# Editing a minibinder against a winged helix-turn-helix protein

The binder covered a surface of its target, a winged helix-turn-helix domain-containing protein from Enterobacteriaceae, where an exposed loop ran into a helix, flanked by an acidic turn and neighbouring helices. All structures and binding outcomes described here were computed rather than measured.

Target sequence: MVFVIDNRVFYRSEDGAIWPSGDEGSTVILTLTMNRLLTCLLEKHGQVLTRNELLDNVWDAHGLRSSSHTLNKYISELRKHFVQFGITDECITTVPRVGFMFNSDIDVRDITESTIADGRLKEDEESERLC

Starting binder, 79 residues: MEIYELLDSKGMAEIIEELEYRKPIFRRRGEEELLRRLLRLLRKVLRERAAEYGRVKDPELKREFEEDYRRAAEIFESQ

Predicted starting complex, target first:
């Protein structure tokens, strides 16, 4: 999937690449666990995800150990990346005693279909199918 | 590389999963140097965990270290 966040940051969930529009030289590559966390938040943009939902989907379902402390550290790291790219640290909102939400006031668009329609991914798929 | 800096603080199971995730991507893109750097990181973490293993008294944590060692050995054998 490919997302545009706040009309200024791109995120590709396939390899965890995040970069500001017009400056791919500043690309940050997220670890798989960070990628899972961010994808969960973006797919549920504007919805509160409980701590238990996040711990389960990002860690426990994959056989990894986790805690609320671990989750808090990962949220903090994501915020730092967004602040680096000029997006408020409130883009990931803490809901006290419940969990986290990707802020509904921040624009999030899934542009995966537009990327395929531009032919870069579509050409690769057709080449593989013909082989 | 940003992922190498973040992985230095991760548990061995996370590093193993990351390597399995990245290996086909790096090979498909011809990025063999990045793959070698991840394998070196896993070896480094194995050595560091081995040094810590002798200080662990909890039998459950010892079994977790042994499981992680076994999974890591399988990865190196498949290379």
């Amino acid at each position: 999937m490919v997302f545009v966040i706040d009309n200024r940051v791109f995120y590709r969930s396939e390899d965890g690449a995040i970069w500001p529009s017009g400056d791919e030289g500043s690309t940050v590559i997220l670890t798989l666990t960070m990628n899972r966390l961010l994808t969960c938040l973006l797919e549920k943009h504007g919805q509160v995800l409980t701590r238990n939902e996040l711990l389960d989907n990002v860690w426990d379902a994959h056989g990894l150990r986790s805690s609320s402390h671990t989750l808090n550290k990962y949220i903090s790291e994501l915020r730092k990346h967004f602040v680096q790219f000029g997006i408020t640290d409130e883009c990931i909102t803490t809901v006290p005693r419940v969990g986290f939400m990707f802020n509904s006031d921040i624009d999030v668009r899934d542009i995966t279909e537009s990327t395929i329609a531009d032919g870069r991914l579509k050409e690769d798929e057709e080449s593989e199918r013909l082989c | 590389m940003e992922i190498y800096e973040l992985l230095d603080s991760k548990g061995m199971a996370e590093i193993i999963e990351e390597l399995e995730y990245r290996k086909p991507i790096f090979r498909r893109r011809g990025e063999e140097e990045l793959l070698r750097r991840l394998l070196r990181l896993l070896r480094k973490v194995l050595r560091e965990r081995a040094a810590e293993y002798g200080r662990v008294k909890d039998p459950e944590l010892k079994r977790e270290f042994e499981e992680d060692y076994r999974r890591a050995a399988e990865i190196f054998e498949s290379q």

The binder's first helix lay across target T31, L32 and T33 and reached the acidic turn at target E14 and D15. Each variant was made from the parent sequence, meaning the best design up to that point, and compared with it.

1. The edit was I to P at position 3, in the binder's opening loop, where isoleucine grazed target I29, L30 and T31. The variant ranked lower and could not be placed reliably on the target. Proline restricts the backbone and lacks an amide hydrogen, which may have suited this spot poorly.

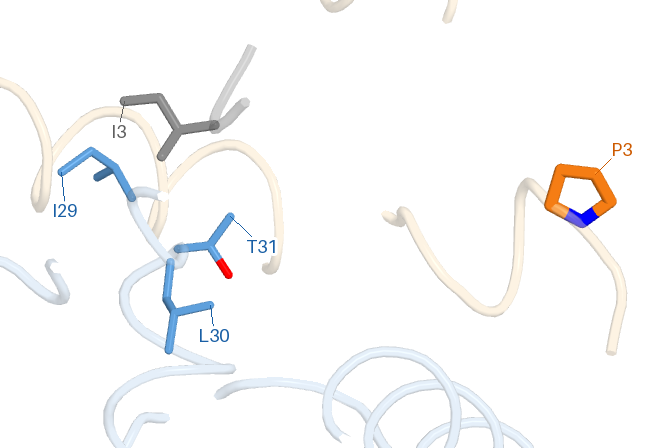
I to P at position 3, overlaid on the parent's pose near target I29, L30 and T31, with the old side chain gray, the new one orange and target residues blue. Each close-up shows one of several predicted models, with close polar atoms joined by dashes; a bond that most other predictions lack is treated as absent in the text.

2. This variant combined E to M at position 17 with I to N at position 25. In the first helix, binder E17 had rested on target L32 and formed a salt bridge with R36, while binder I25 brushed target E14. The pair was predicted to impair binding. No dependable pose emerged, though losing the charge pair was a plausible cause.

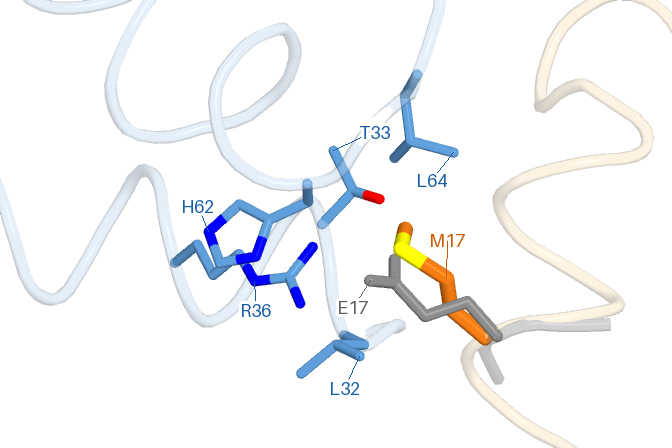
E to M at position 17, overlaid on the parent's pose near target L32 and R36.

3. Y to Q at position 21 came with I to V at position 25. The tyrosine had lain against target L32 and hydrogen-bonded to target N35 and the E14 backbone. A weaker binder was expected. Its placement was uncertain; glutamine can form hydrogen bonds but may have been a poor substitute for the ring's broad surface.

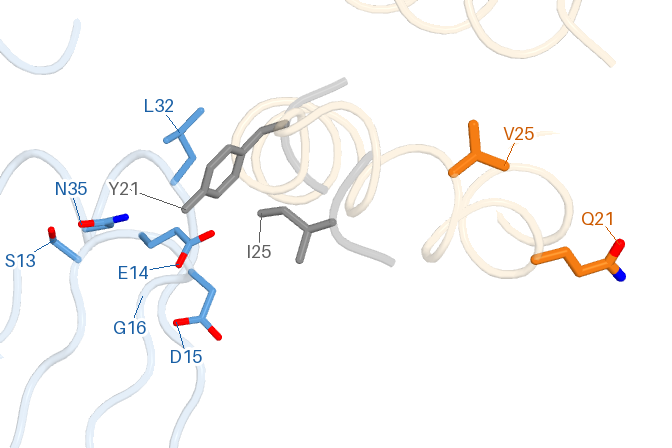
Y to Q at position 21 and I to V at position 25, overlaid on the parent's pose near target E14, L32 and N35.

4. I to A at position 3 was paired with E to I at position 18, whose glutamate had contacted target T31 and L32 and hydrogen-bonded to the L32 backbone. This variant ranked lower, without a trustworthy pose. An isoleucine side chain cannot accept that bond, although trimming position 3 could also have mattered.

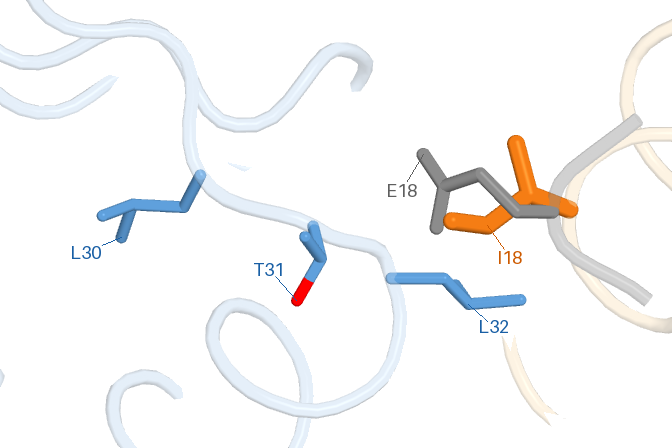
E to I at position 18, overlaid on the parent's pose near target T31 and L32.

5. The edits were K to Y at position 10 and I to V at position 25, where the old residues had only skimmed target Y74 and E14, respectively. Together they were predicted to impair binding. The model settled on no clear pose, and such faint original contacts did not explain the loss.

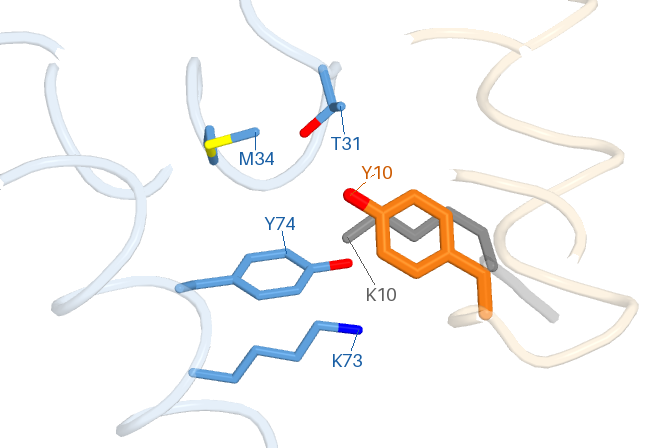
K to Y at position 10, near target T31, M34, K73 and Y74.

6. A to S at position 13, which lightly touched target L64, accompanied Y to H at position 21, the ring lying on target L32. The result ranked lower, and its binding geometry was unresolved. Both replacements of binder Y21 had now fared poorly, hinting that tyrosine's size and reach mattered, but neither was tested alone.

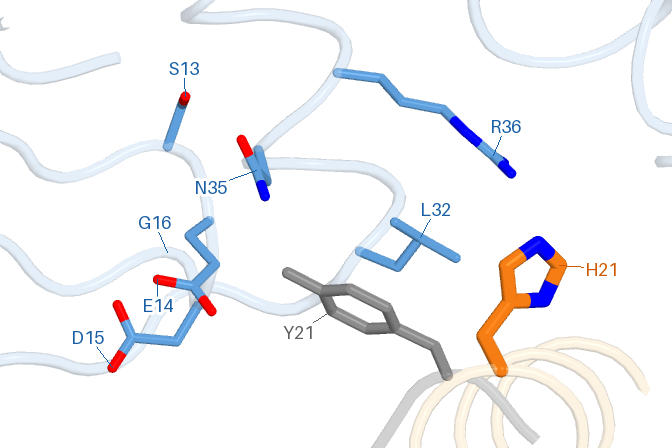
Y to H at position 21, overlaid on the parent's pose near target E14, L32 and N35.

7. K to F at position 10, near target Y74, was combined with E to D at position 64, a third-helix residue salt-bridged to target R65. The variant ranked about level, so the parent sequence stayed. In a shifted pose, binder F10 met target T31 and binder I25 met target D15, but the shorter D64 had no steady partner. Binder E14 lost its hydrogen bonds to target T33 and Y74, and binder E18 its packing against target L32. Gains and losses may have cancelled.

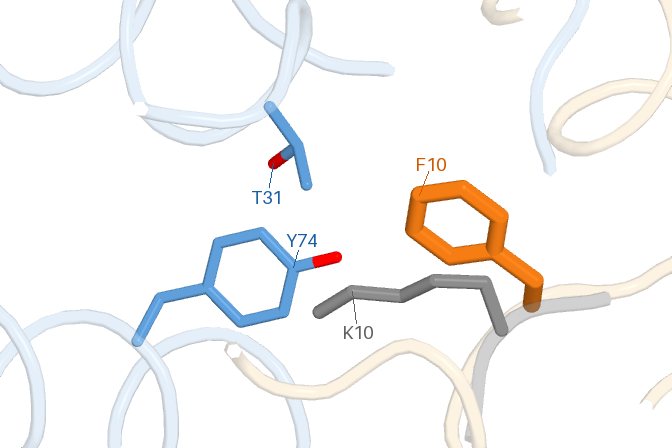
K to F at position 10, near target T31 and Y74.

8. E to D at position 2, which had no lasting target contact, came with E to Y at position 14. Binder E14 had hydrogen-bonded to target T33 and Y74 and leaned on L64. The variant was expected to be a weaker binder. No reliable pose was found; perhaps the bulky ring did not fit where a carboxylate had met the target's hydroxyls.

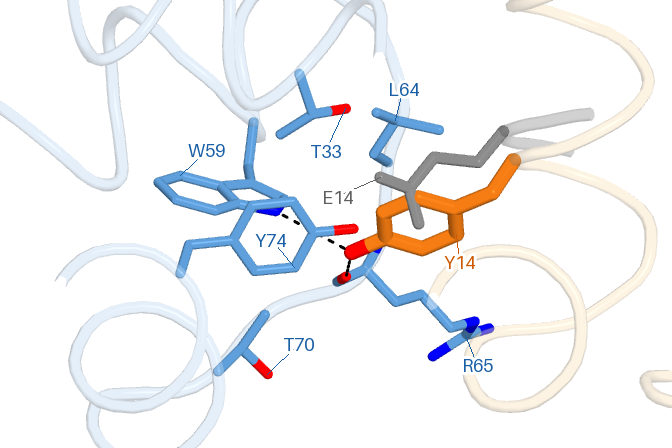
E to Y at position 14, near target T33, L64 and Y74.

9. This variant carried I to F at position 3 and R to L at position 22. The arginine had hydrogen-bonded from the first helix to the backbone of target D15 and L30. The edits were predicted to impair binding and left the placement uncertain. Leucine's side chain offers carbonyls no hydrogen-bond donor, a likely contributor.

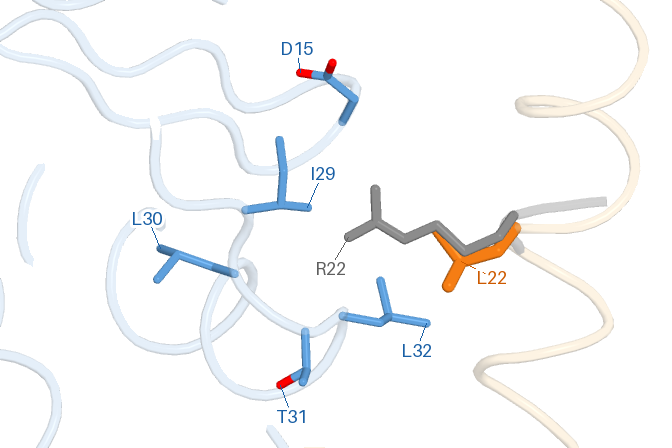
R to L at position 22, overlaid on the parent's pose near target D15 and L30.

10. K to R at position 10 and E to N at position 14 altered two neighbours of target Y74, the first grazing it and the second hydrogen-bonded to it. The variant ranked lower and gave no convincing pose. Asparagine, shorter and neutral, may have matched the target's hydroxyls less well than glutamate.

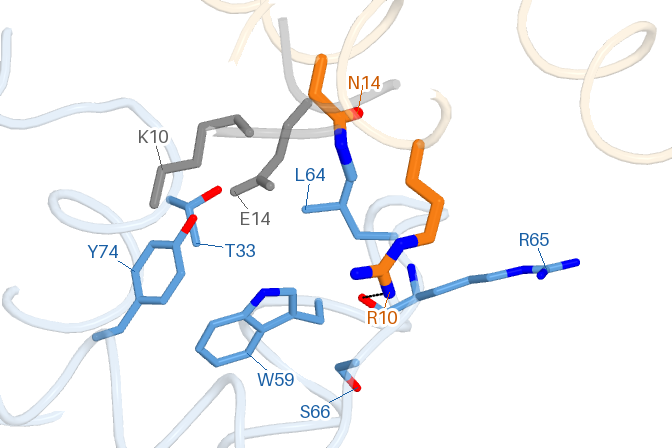
E to N at position 14 and K to R at position 10, near target T33, L64 and Y74.

11. I to L at position 25 and F to Y at position 26 lay late in the first helix, where the isoleucine had brushed target E14 and the phenylalanine had no steady target partner. The pair was predicted to improve binding and entered the parent sequence. Binder L25 rested against target D15, binder Y26 grazed target I29, and binder K10 reached target T31, while binder Y21 lost its bond to target N35. Leucine's shape may have suited the acidic turn better, but the edits were not separated.

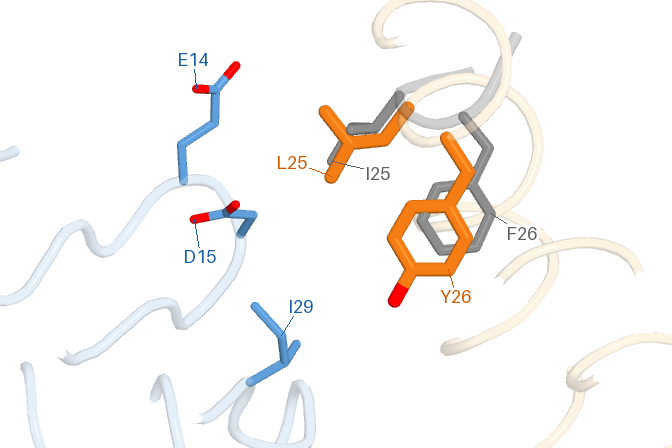
I to L at position 25 and F to Y at position 26, near target E14, D15 and I29.

12. The edit was E to P at position 5, a loop residue without a stable target contact. This variant ranked higher and became the parent sequence. The proline nestled against target V28, E77 and H81, while binder Y4 gained contact with target T31, and binder L6 with target K73 and Y74. Proline probably supplied a compact nonpolar surface and stiffened the loop; removing a negative charge near target E77 may also have helped.

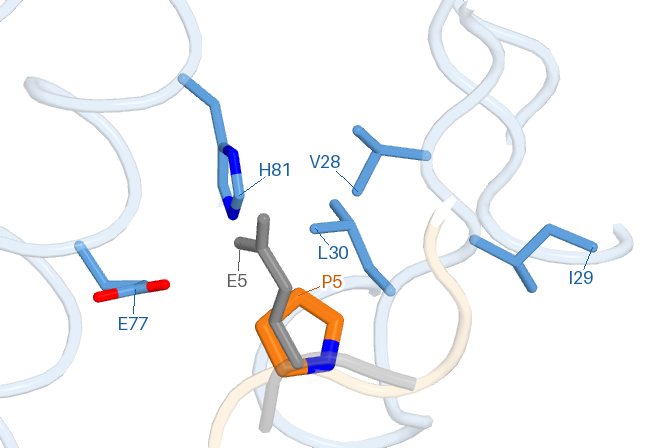
E to P at position 5, with the old binder overlaid on the new pose near target V28, E77 and H81.

13. M to Q at position 1 came with K to L at position 10. In the parent sequence, binder M1 touched target T27 and shared a backbone hydrogen bond with G25, while binder K10 lay on target T31 and hydrogen-bonded to T31, T33 and Y74. A far stronger binder was expected, and both edits were kept. Binder L10 retained the T31 packing, and Q1 only skimmed target S26, V28 and Q84. Binder E2 lost backbone bonds to target T27 and I29, and binder Y4 left target T31. Leucine may have been cheaper to bury than lysine, but the contacts did not explain so large a gain, and neither edit was isolated.

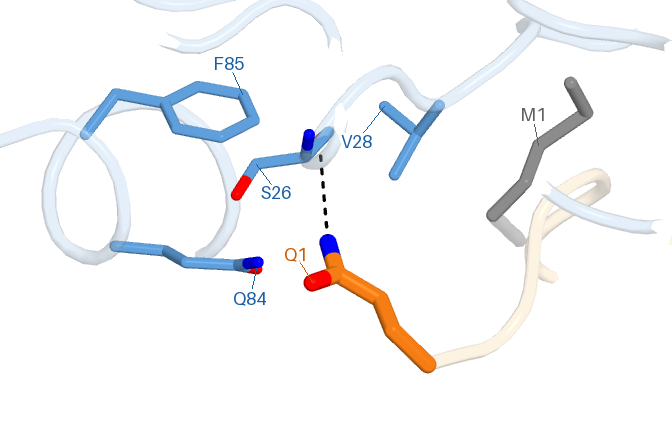
M to Q at position 1, with the old binder overlaid on the new pose near target S26, V28 and Q84.

14. Y to F at position 4, which sat against target I29, was paired with F to L at position 76, a third-helix residue with no steady target contact. The variant ranked higher and was carried forward. Binder F4 still lay on target I29, and L76 gained no target partner. A less polar ring might have suited isoleucine, though the unchanged contacts left the cause open.

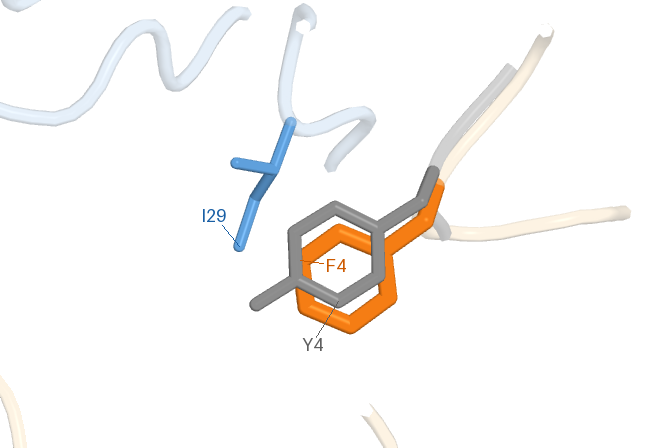
Y to F at position 4, beside target I29.

15. The edits were L to G at position 6 and R to F at position 22. The leucine had pressed against target M34 and E77, and the arginine had bonded to the backbone of target D15 and L30. They were predicted to impair binding severely, with no credible pose. Glycine removes packing and loosens a loop, while phenylalanine lacks arginine's donors, so either could have been responsible.

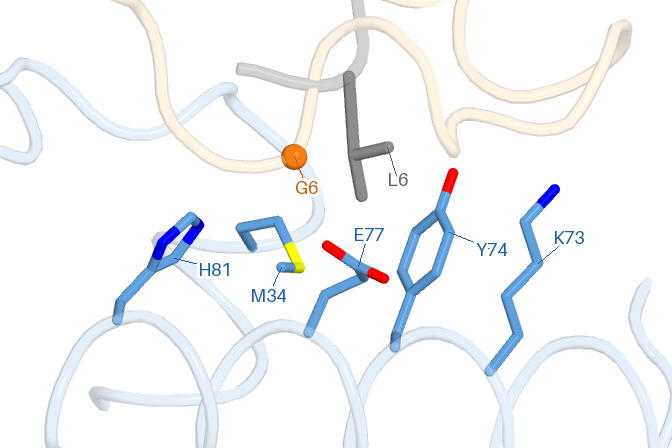
L to G at position 6, near target M34, Y74 and E77.

16. P to S at position 5 accompanied E to D at position 18. The proline had contacted target V28 and H81, and the glutamate had bonded to the target L32 backbone. The variant ranked far lower and could not be positioned with confidence. Serine probably surrendered proline's packing and rigidity, and aspartate may have been too short to reach the backbone.

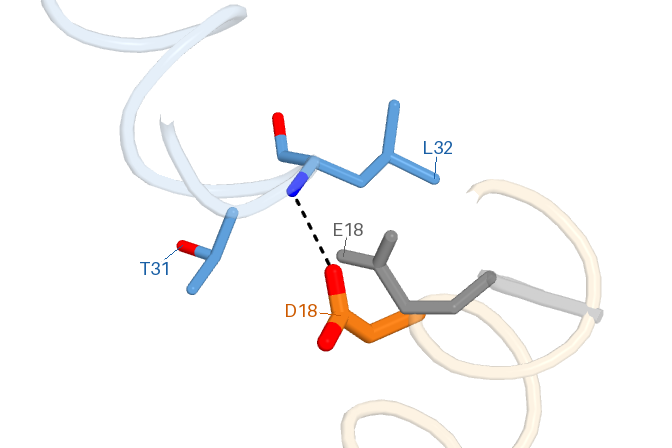
E to D at position 18, near target T31 and L32.

The best design was variant 14, which accumulated the edits of variants 11 through 14. It ranked far higher than the start and had a confidently predicted interface.

Final binder: QEIFPLLDSLGMAEIIEELEYRKPLYRRRGEEELLRRLLRLLRKVLRERAAEYGRVKDPELKREFEEDYRRAAEILESQ

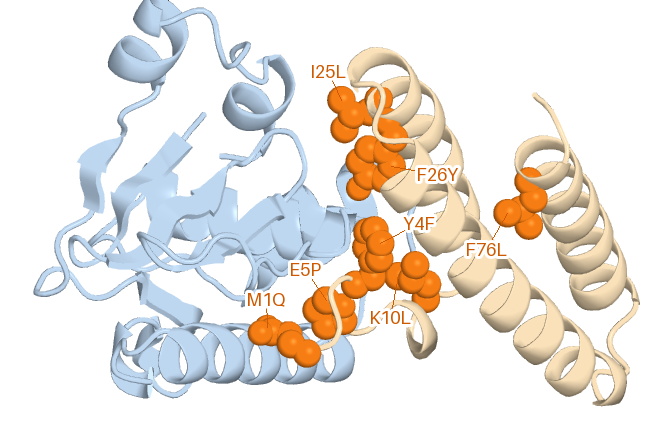
The final complex, with the target pale blue, the binder pale orange and side chains that differ from the start as orange spheres.

Overall, the predictions favored a largely nonpolar binder loop beside a more polar helix. In the loop, they favored I3 pairing its backbone with target I29, F4 against that same residue, P5 on target V28 and H81, L6 on target M34 and E77, and L10 on target T31. Of the gains, only the proline's was isolated.

In the first helix, they favored keeping long acidic side chains at position 14 beside target L64, at 17 for target R36, and at 18 for the target L32 backbone. Tyrosine at 21 and arginine at 22 supplied hydrogen bonds to the target backbone, with leucine and tyrosine retained at 25 and 26. Binder R29 paired with target E14 and D15, and binder E64 with target R65. The predictions argued against proline at position 3 and, less certainly because the edits came in pairs, against stripping the loop's packing at 5 and 6 or replacing the helix's polar anchors with shorter or greasier side chains.